Q: The target is the transcription antitermination protein NusB from Wohlfahrtiimonas: MSNKREFERMMWARRFALQGLYEWQVSQTQVDQIERSFAENPEFVKANTEAFSNLLRGSIRTQGQVNELITPLLDRPIEQLDLVERAVLWLGGFELLEHPEIPYKVVINESVNLAKKFGANQSYKFINGILDKVAEKVRIDYH

The starting minibinder is: MKIDKSTPELAARDADEALKALEKSIQSLPLSPSTRFKLAKKYGEVKFLLMETKGEYANPEIRNTVVDKVEGIMEELKNL

Folding the sequences together gives this model.
């Protein structure tokens, strides 16, 4: 499989993991049920499904660590963040913490792309600034 | 609330505001776990569709489809 095609399948995995994190926050339902529901989406075949599961479950598992890293950087309580923006931070934070094989600049760029597409206007600047500070703290490959 | 379909910008603004109100309702109402999950899934699909298609709202078929889906969720919630 070409690098471009696998990159695209990973982009789709992140996109669906973001939607799953959003639904998880809204429904307060178990992640197993949310994860299974994506098989009903006809576009889900575009995603690397193993990566989707890892991203969704990993983001939920590391949300406490990510919250600790980002809370000092916020101008308001994390509970008052937009649910999409908070999900982008959880997803990007998880990848920075547990996927050192992905360059931190790629993680941040993909998180910014999600924020541009699904977040509020200009939220991508906020996302970029926070995740850059997280990368500085946790990544050996920083700068 | 009523979604103004007369321009792409007004439709997107009103749909976004309606989705924010629906989000609060789904989280705050005493819904059964299965009802909350079903509504949250429909809601998430519509919200992500709205965002993925926002550059195409000059096309009235896309605009009307998104608006109809938002309004459908509002009506379903009223009937609970």
């Amino acid at each position: 499989m070409s690098n471009k095609r696998e990159f695209e399948r990973m982009m789709w995995a992140r996109r669906f993991a973001l939607q799953g994190l959003y639904e998880w926050q809204v429904s307060q339902t178990q992640v197993d049920q949310i994860e299974r529901s994506f098989a009903e989406n006809p576009e889900f075949v575009k995603a690397n499904t193993e990566a989707f599961s890892n991203l969704l479950r990993g983001s939920i598992r590391t949300q406490g660590q990510v919250n600790e890293l980002i809370t000092p950087l916020l101008d308001r309580p994390i509970e008052q963040l937009d649910l999409v923006e908070r999900a982008v931070l959880w997803l990007g934070g998880f990848e920075l913490l547990e996927h050192p094989e992905i360059p931190y600049k790629v993680v941040i760029n993909e998180s910014v792309n999600l924020a541009k597409k699904f977040g509020a206007n200009q939220s991508y600047k906020f996302i970029n600034g926070i995740l850059d500070k997280v990368a500085e703290k946790v990544r050996i490959d920083y700068h | 609330m009523k979604i103004d379909k007369s321009t792409p910008e007004l439709a997107a603004r009103d749909a976004d505001e309606a989705l924010k109100a629906l989000e609060k309702s789904i989280q705050s109402l005493p819904l059964s776990p299965s009802t909350r999950f079903k509504l949250a899934k429909k809601y998430g699909e519509v919200k992500f569709l709205l965002m993925e298609t926002k550059g195409e709202y000059a096309n009235p078929e896309i605009r009307n489809t998104v608006v109809d889906k938002v309004e459908g969720i509002m009506e379903e919630l009223k009937n609970l």

A: Every structure and effect on binding described here is computed, not measured.

Q: Do tyrosine in place of the binder's Arg36 and proline in place of Tyr43 impair binding?

A: Yes, predicted binding is severely impaired, so the starting design remains the current lead. Position 36 rests against target Ser27 either way, but Pro43 loses the hydrogen bond and most of the packing with target Tyr22. Proline may also distort helix 2, where both substitutions sit.

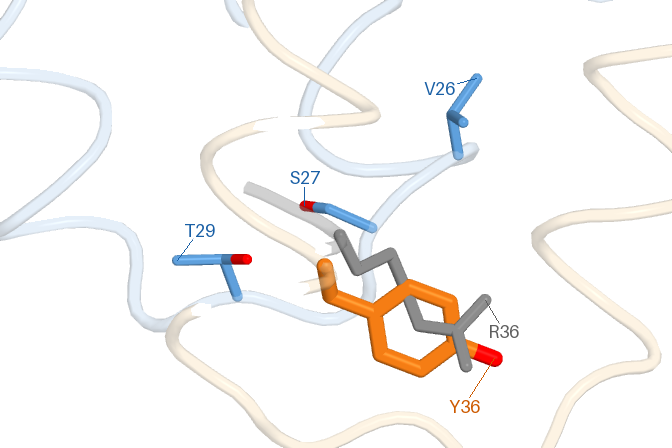
Tyrosine (orange) in place of Arg36 (gray), with target Val26, Ser27 and Thr29 (blue). Only one of the repeated predictions is pictured each time, with dashes for its possible hydrogen bonds; the text counts only contacts that most of the models share.

Q: Is the variant with aspartate in place of Glu45 and tyrosine in place of Met51 worse at binding than the current lead?

A: No, it's predicted to be better, and becomes the current lead. On helix 2, Glu45 only grazes the target, whereas the shorter Asp45 hydrogen-bonds to target Gln19, despite the like charge of target Glu23 nearby. Either residue at 51 meets target Phe118. The new bond may help, but neither substitution is tested alone.

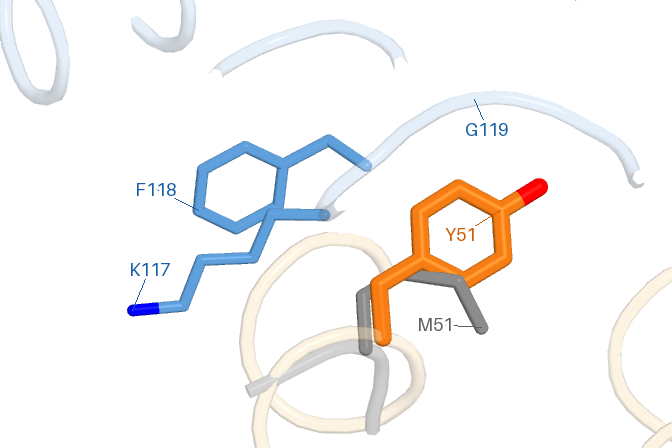
Tyrosine in place of Met51, with target Lys117, Phe118 and Gly119.

Q: Is the step with phenylalanine in place of Tyr43 and lysine in place of Phe48 an improvement or a regression?

A: A large predicted regression, with the binder docking differently. Phe48, on helix 2, nestles among target Arg15, Leu18, Gln19, Tyr22 and Phe118; lysine merely brushes target Ala120 and Asn121. Position 43 loses target Tyr22 and Val26. A charge probably suits Phe48's largely nonpolar site poorly.

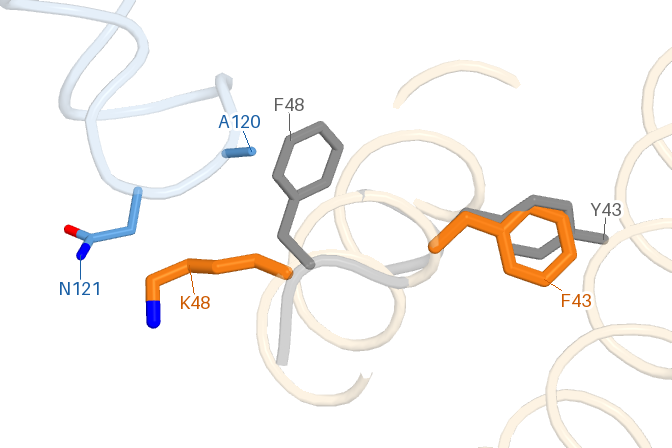
Lysine in place of Phe48 and phenylalanine in place of Tyr43, overlaid, with target Ala120 and Asn121.

Q: Is binding preserved with glutamate in place of Gly44 and aspartate in place of Glu52?

A: No, modelled binding is sharply reduced, and the binder shifts. Gly44 lies close to target Gln19, Tyr22 and Glu23, perhaps leaving no room for glutamate, which ends up near the like-charged target Asp82. Further along helix 2, Asp52 loses Glu52's salt bridge to target Arg15 and its packing against Lys117 and Phe118.

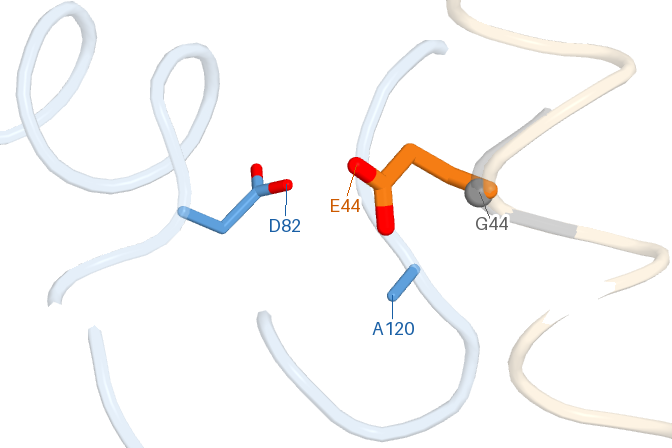
Glutamate in place of Gly44, overlaid, with target Asp82 and Ala120.

Q: Do threonine in place of Ile26 and isoleucine in place of Lys47 impair binding?

A: No, predicted binding is left intact, and the current lead stays. On helix 1, the smaller Thr26 nearly loses touch with target Val26, while Ile47 keeps the lysine's contact with target Tyr22. Binder Lys20 gains a salt bridge to target Asp82, possibly compensating.

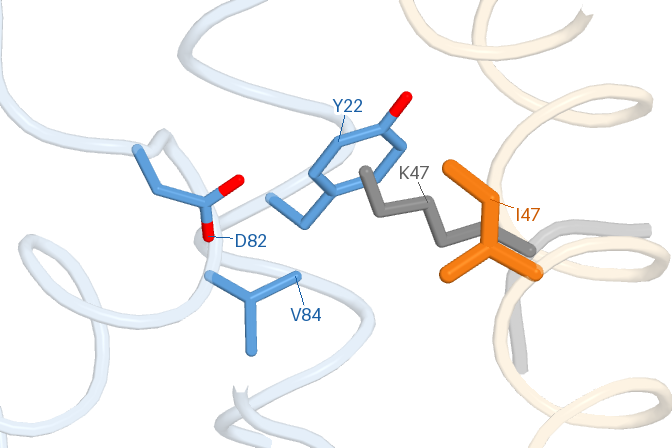
Isoleucine in place of Lys47, with target Tyr22, Asp82 and Val84.

Q: Is the variant with threonine in place of Tyr43 and methionine in place of Tyr51 worse at binding?

A: No, it's computed to be better, and both substitutions carry forward. Thr43 keeps target Tyr22 but gives up target Val26, which binder Gln27 now touches. The restored Met51 still lies against target Phe118. Neither position seems to need a ring, though the credit can't be divided.

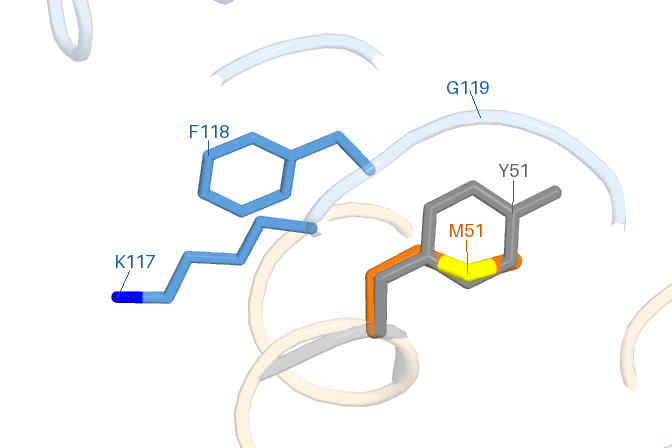
Methionine in place of Tyr51, with target Lys117, Phe118 and Gly119.

Q: Are threonine in place of Val46 and alanine in place of Leu80 an improvement or a regression?

A: Neither; predicted binding is on par, and they aren't kept. Position 46 in helix 2 and position 80 at the chain's end make no lasting target contact before or after.

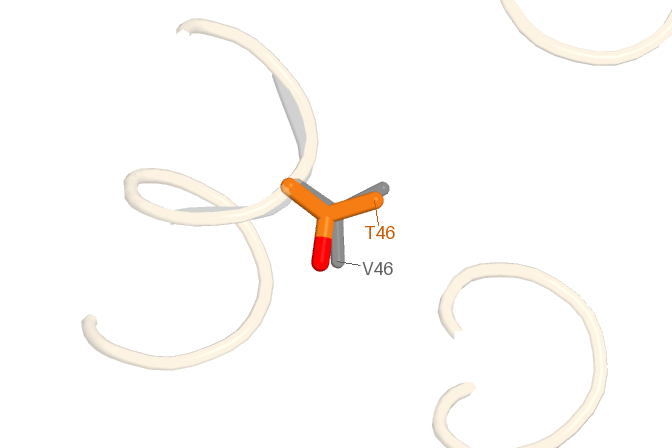
Threonine in place of Val46, with no target residue close enough to draw.

Q: Is binding preserved with serine in place of Thr7 and leucine in place of Lys69?

A: No, it's predicted to fall steeply. Position 7 is in a loop and 69 in helix 3, and neither engages the target in either design, so the contacts don't explain the loss.

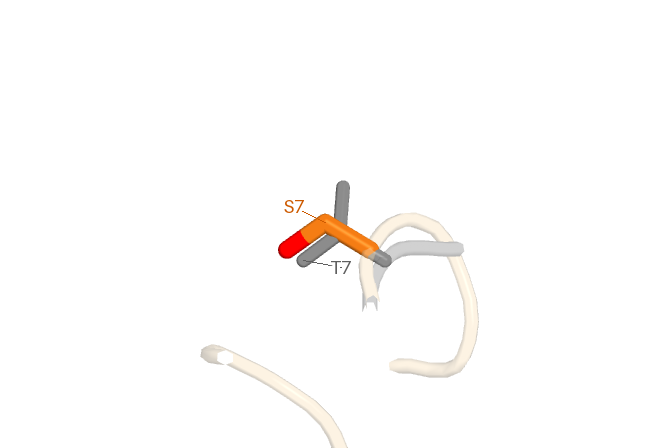
Serine in place of Thr7, overlaid, with no target residue nearby.

Q: Do lysine in place of Gln27 and glutamate in place of Asp45 impair binding?

A: No, computed binding is about the same, and the current lead stands. On helix 1, Lys27 still touches target Val26, trades a hydrogen bond to target Gln25's backbone for one from its own backbone to Gln28, and approaches the like-charged target Arg86. Glu45 loses the bond to target Gln19, which suggests that bond is dispensable.

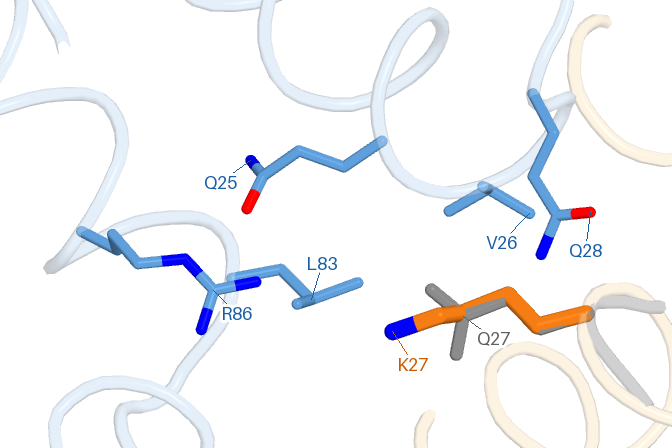
Lysine in place of Gln27, with target Gln25, Val26, Gln28, Leu83 and Arg86.

Q: Is the variant with aspartate in place of the binder's Glu23 and alanine in place of Phe48 worse at binding?

A: Yes, far worse in the prediction, which finds no reliable placement for it. In the current lead, helix 1's Glu23 hydrogen-bonds to target Tyr22 and leans on Leu83. Aspartate may fall short, and alanine probably leaves Phe48's site largely empty.

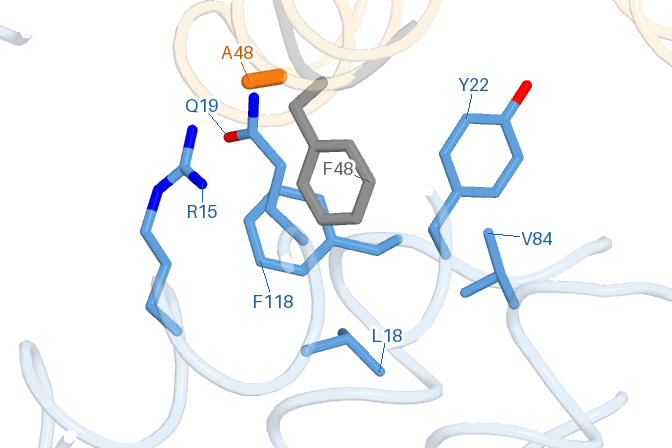
Alanine in place of Phe48, overlaid on the earlier pose, with target Arg15, Leu18, Gln19, Tyr22, Val84 and Phe118.

Q: Is the step with methionine in place of Phe37 and asparagine in place of Lys41 an improvement or a regression?

A: Neither; it's modelled on par and isn't adopted. On helix 2, Met37 keeps target Gln33 and Ile34 but loses Thr29. Asn41 exchanges a salt bridge to target Glu23 for a hydrogen bond and loses Ser37. Gains elsewhere, including a salt bridge from binder Lys47 to target Asp82, may offset this.

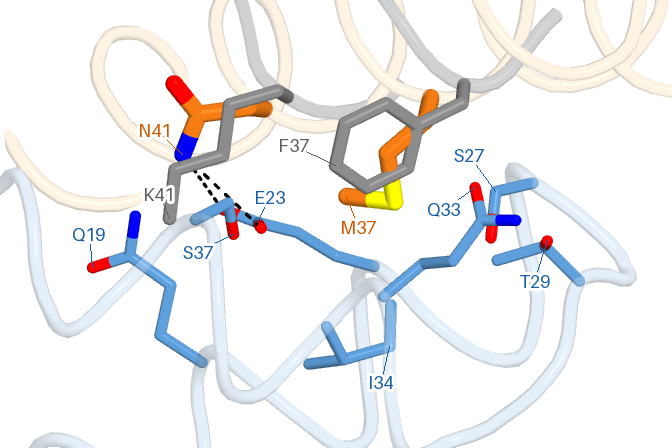
Methionine in place of Phe37 and asparagine in place of Lys41, with target residues including Glu23, Gln33, Ile34 and Ser37.

Q: Is binding preserved with asparagine in place of Asp16 and tyrosine in place of Lys47?

A: Yes, predicted binding is essentially preserved, leaving the current lead unchanged. Position 16, on helix 1, stays out of the interface. Tyr47 swaps contact with target Tyr22 for Val84 and hydrogen-bonds to target Phe118's backbone, apparently an even trade.

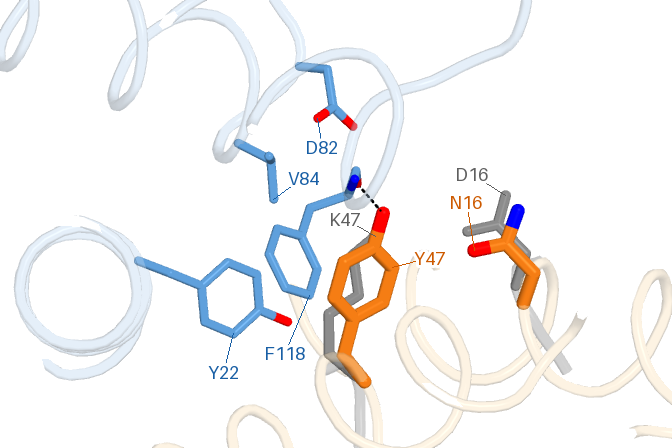
Tyrosine in place of Lys47 and asparagine in place of Asp16, with target Tyr22, Asp82, Val84 and Phe118.

Q: Do leucine in place of Tyr57 and alanine in place of Leu80 impair binding?

A: No, they improve predicted binding, and this becomes the current lead. Neither loop position steadily touches the target before or after, so the contacts offer no explanation. Ala80 also appears in an earlier neutral pair, which hints at Leu57 without isolating it.

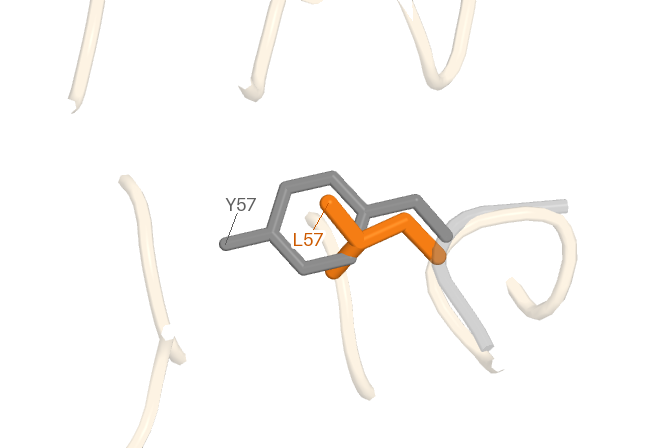
Leucine in place of Tyr57, with no target residue nearby.

Q: Is the variant with lysine in place of Met51 and leucine in place of Lys54 worse at binding?

A: Yes, it's predicted to be much worse, and sits differently on the target. Lys51 loses target Phe118, and loop position 54 no longer skims target Lys116, Lys117 and Gly119. Both methionine and tyrosine at 51 cover Phe118, so a charge there may be the problem.

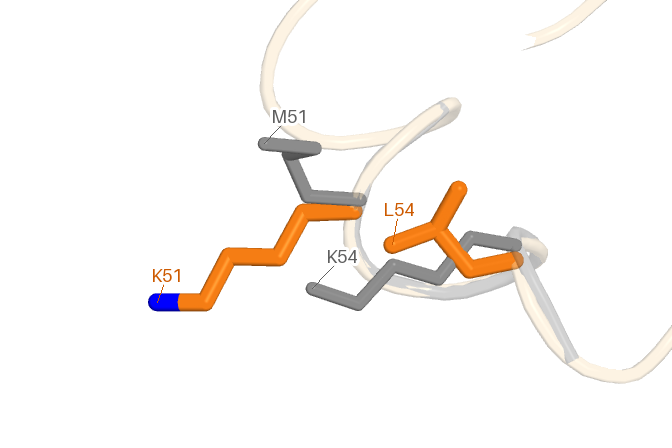
Lysine in place of Met51 and leucine in place of Lys54, overlaid, with no target residue nearby.

Q: Are asparagine in place of Gln27 and leucine in place of Lys47 an improvement or a regression?

A: Neither; expected binding is comparable, and they aren't kept. Asn27 retains the hydrogen bonds to target Gln25 and Gln28, and bonds to Val26's backbone instead of packing against that residue. Leu47 meets target Tyr22 as lysine does, suggesting the charge is unnecessary.

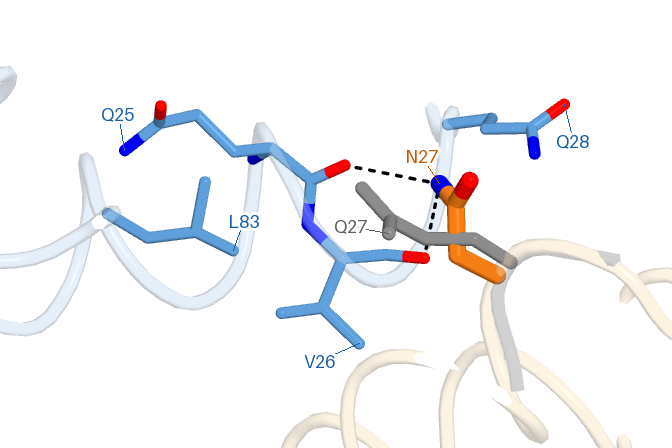
Asparagine in place of Gln27, with target Gln25, Val26, Gln28 and Leu83.

Q: Is binding preserved with proline in place of Arg36 and aspartate in place of Phe48?

A: No, predicted binding is greatly reduced, and no dependable bound arrangement emerges. Proline may disturb helix 2 where Arg36 meets target Ser27 and Gln28, while aspartate would put a charge where Phe48's ring meets target Leu18, Tyr22 and Phe118. Either could be responsible.

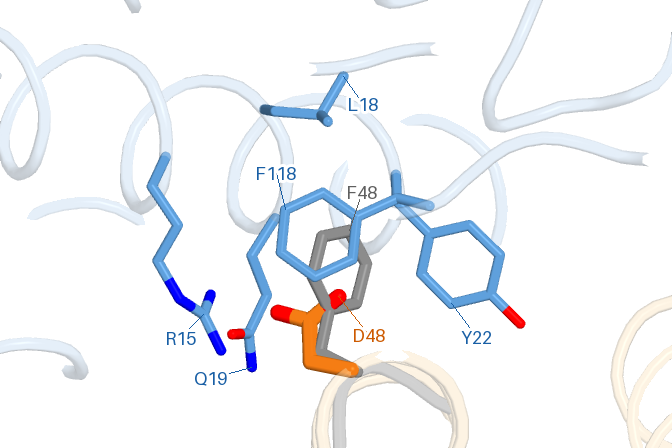
Aspartate in place of Phe48, overlaid on the earlier pose, with target Arg15, Leu18, Gln19, Tyr22 and Phe118.

Q: Which design ranks highest overall?

A: The one carrying Thr43, Asp45, Leu57 and Ala80, which has a confidently modelled interface and is predicted to bind far better than the start: MKIDKSTPELAARDADEALKALEKSIQSLPLSPSTRFKLAKKTGDVKFLLMETKGELANPEIRNTVVDKVEGIMEELKNA

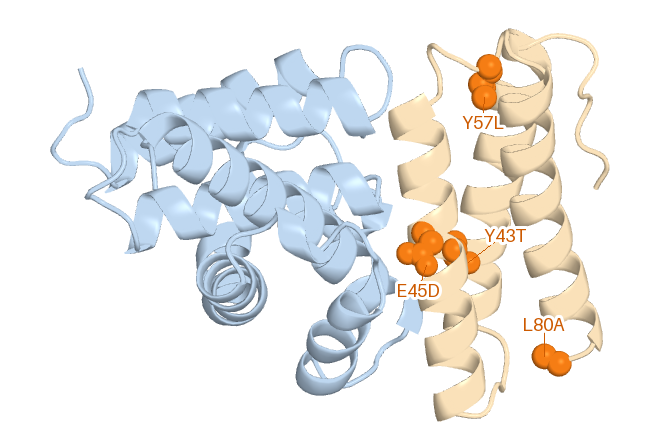
The whole complex, with the target pale blue, the binder pale orange and side chains that differ from the start as orange spheres.

Q: What does this target want from a binder?

A: The predictions favor a helix presenting a large nonpolar side chain, Phe48, to the patch around target Leu18, Tyr22 and Phe118. Every variant lacking it fares far worse, though each has a second substitution. Nearby, they favor methionine or tyrosine at 51 against target Phe118, Glu52 reaching target Arg15, tiny Gly44, and Thr43 against target Tyr22, to which binder Glu23 hydrogen-bonds.

Binder positions 26, 27, 36, 37, 40 and 41 extend the interface around target Val26, Ser27 and Ile34. Of these, 26, 27, 37 and 41 accept alternatives, as do 45 and especially 47. The predictions argue against charged or small residues at 48, lysine at 51, bulk at 44, shorter acids at 23 and 52, and proline in helix 2, all inferred from paired substitutions. Positions outside the interface also deserve care, since changing them can move predicted binding either way.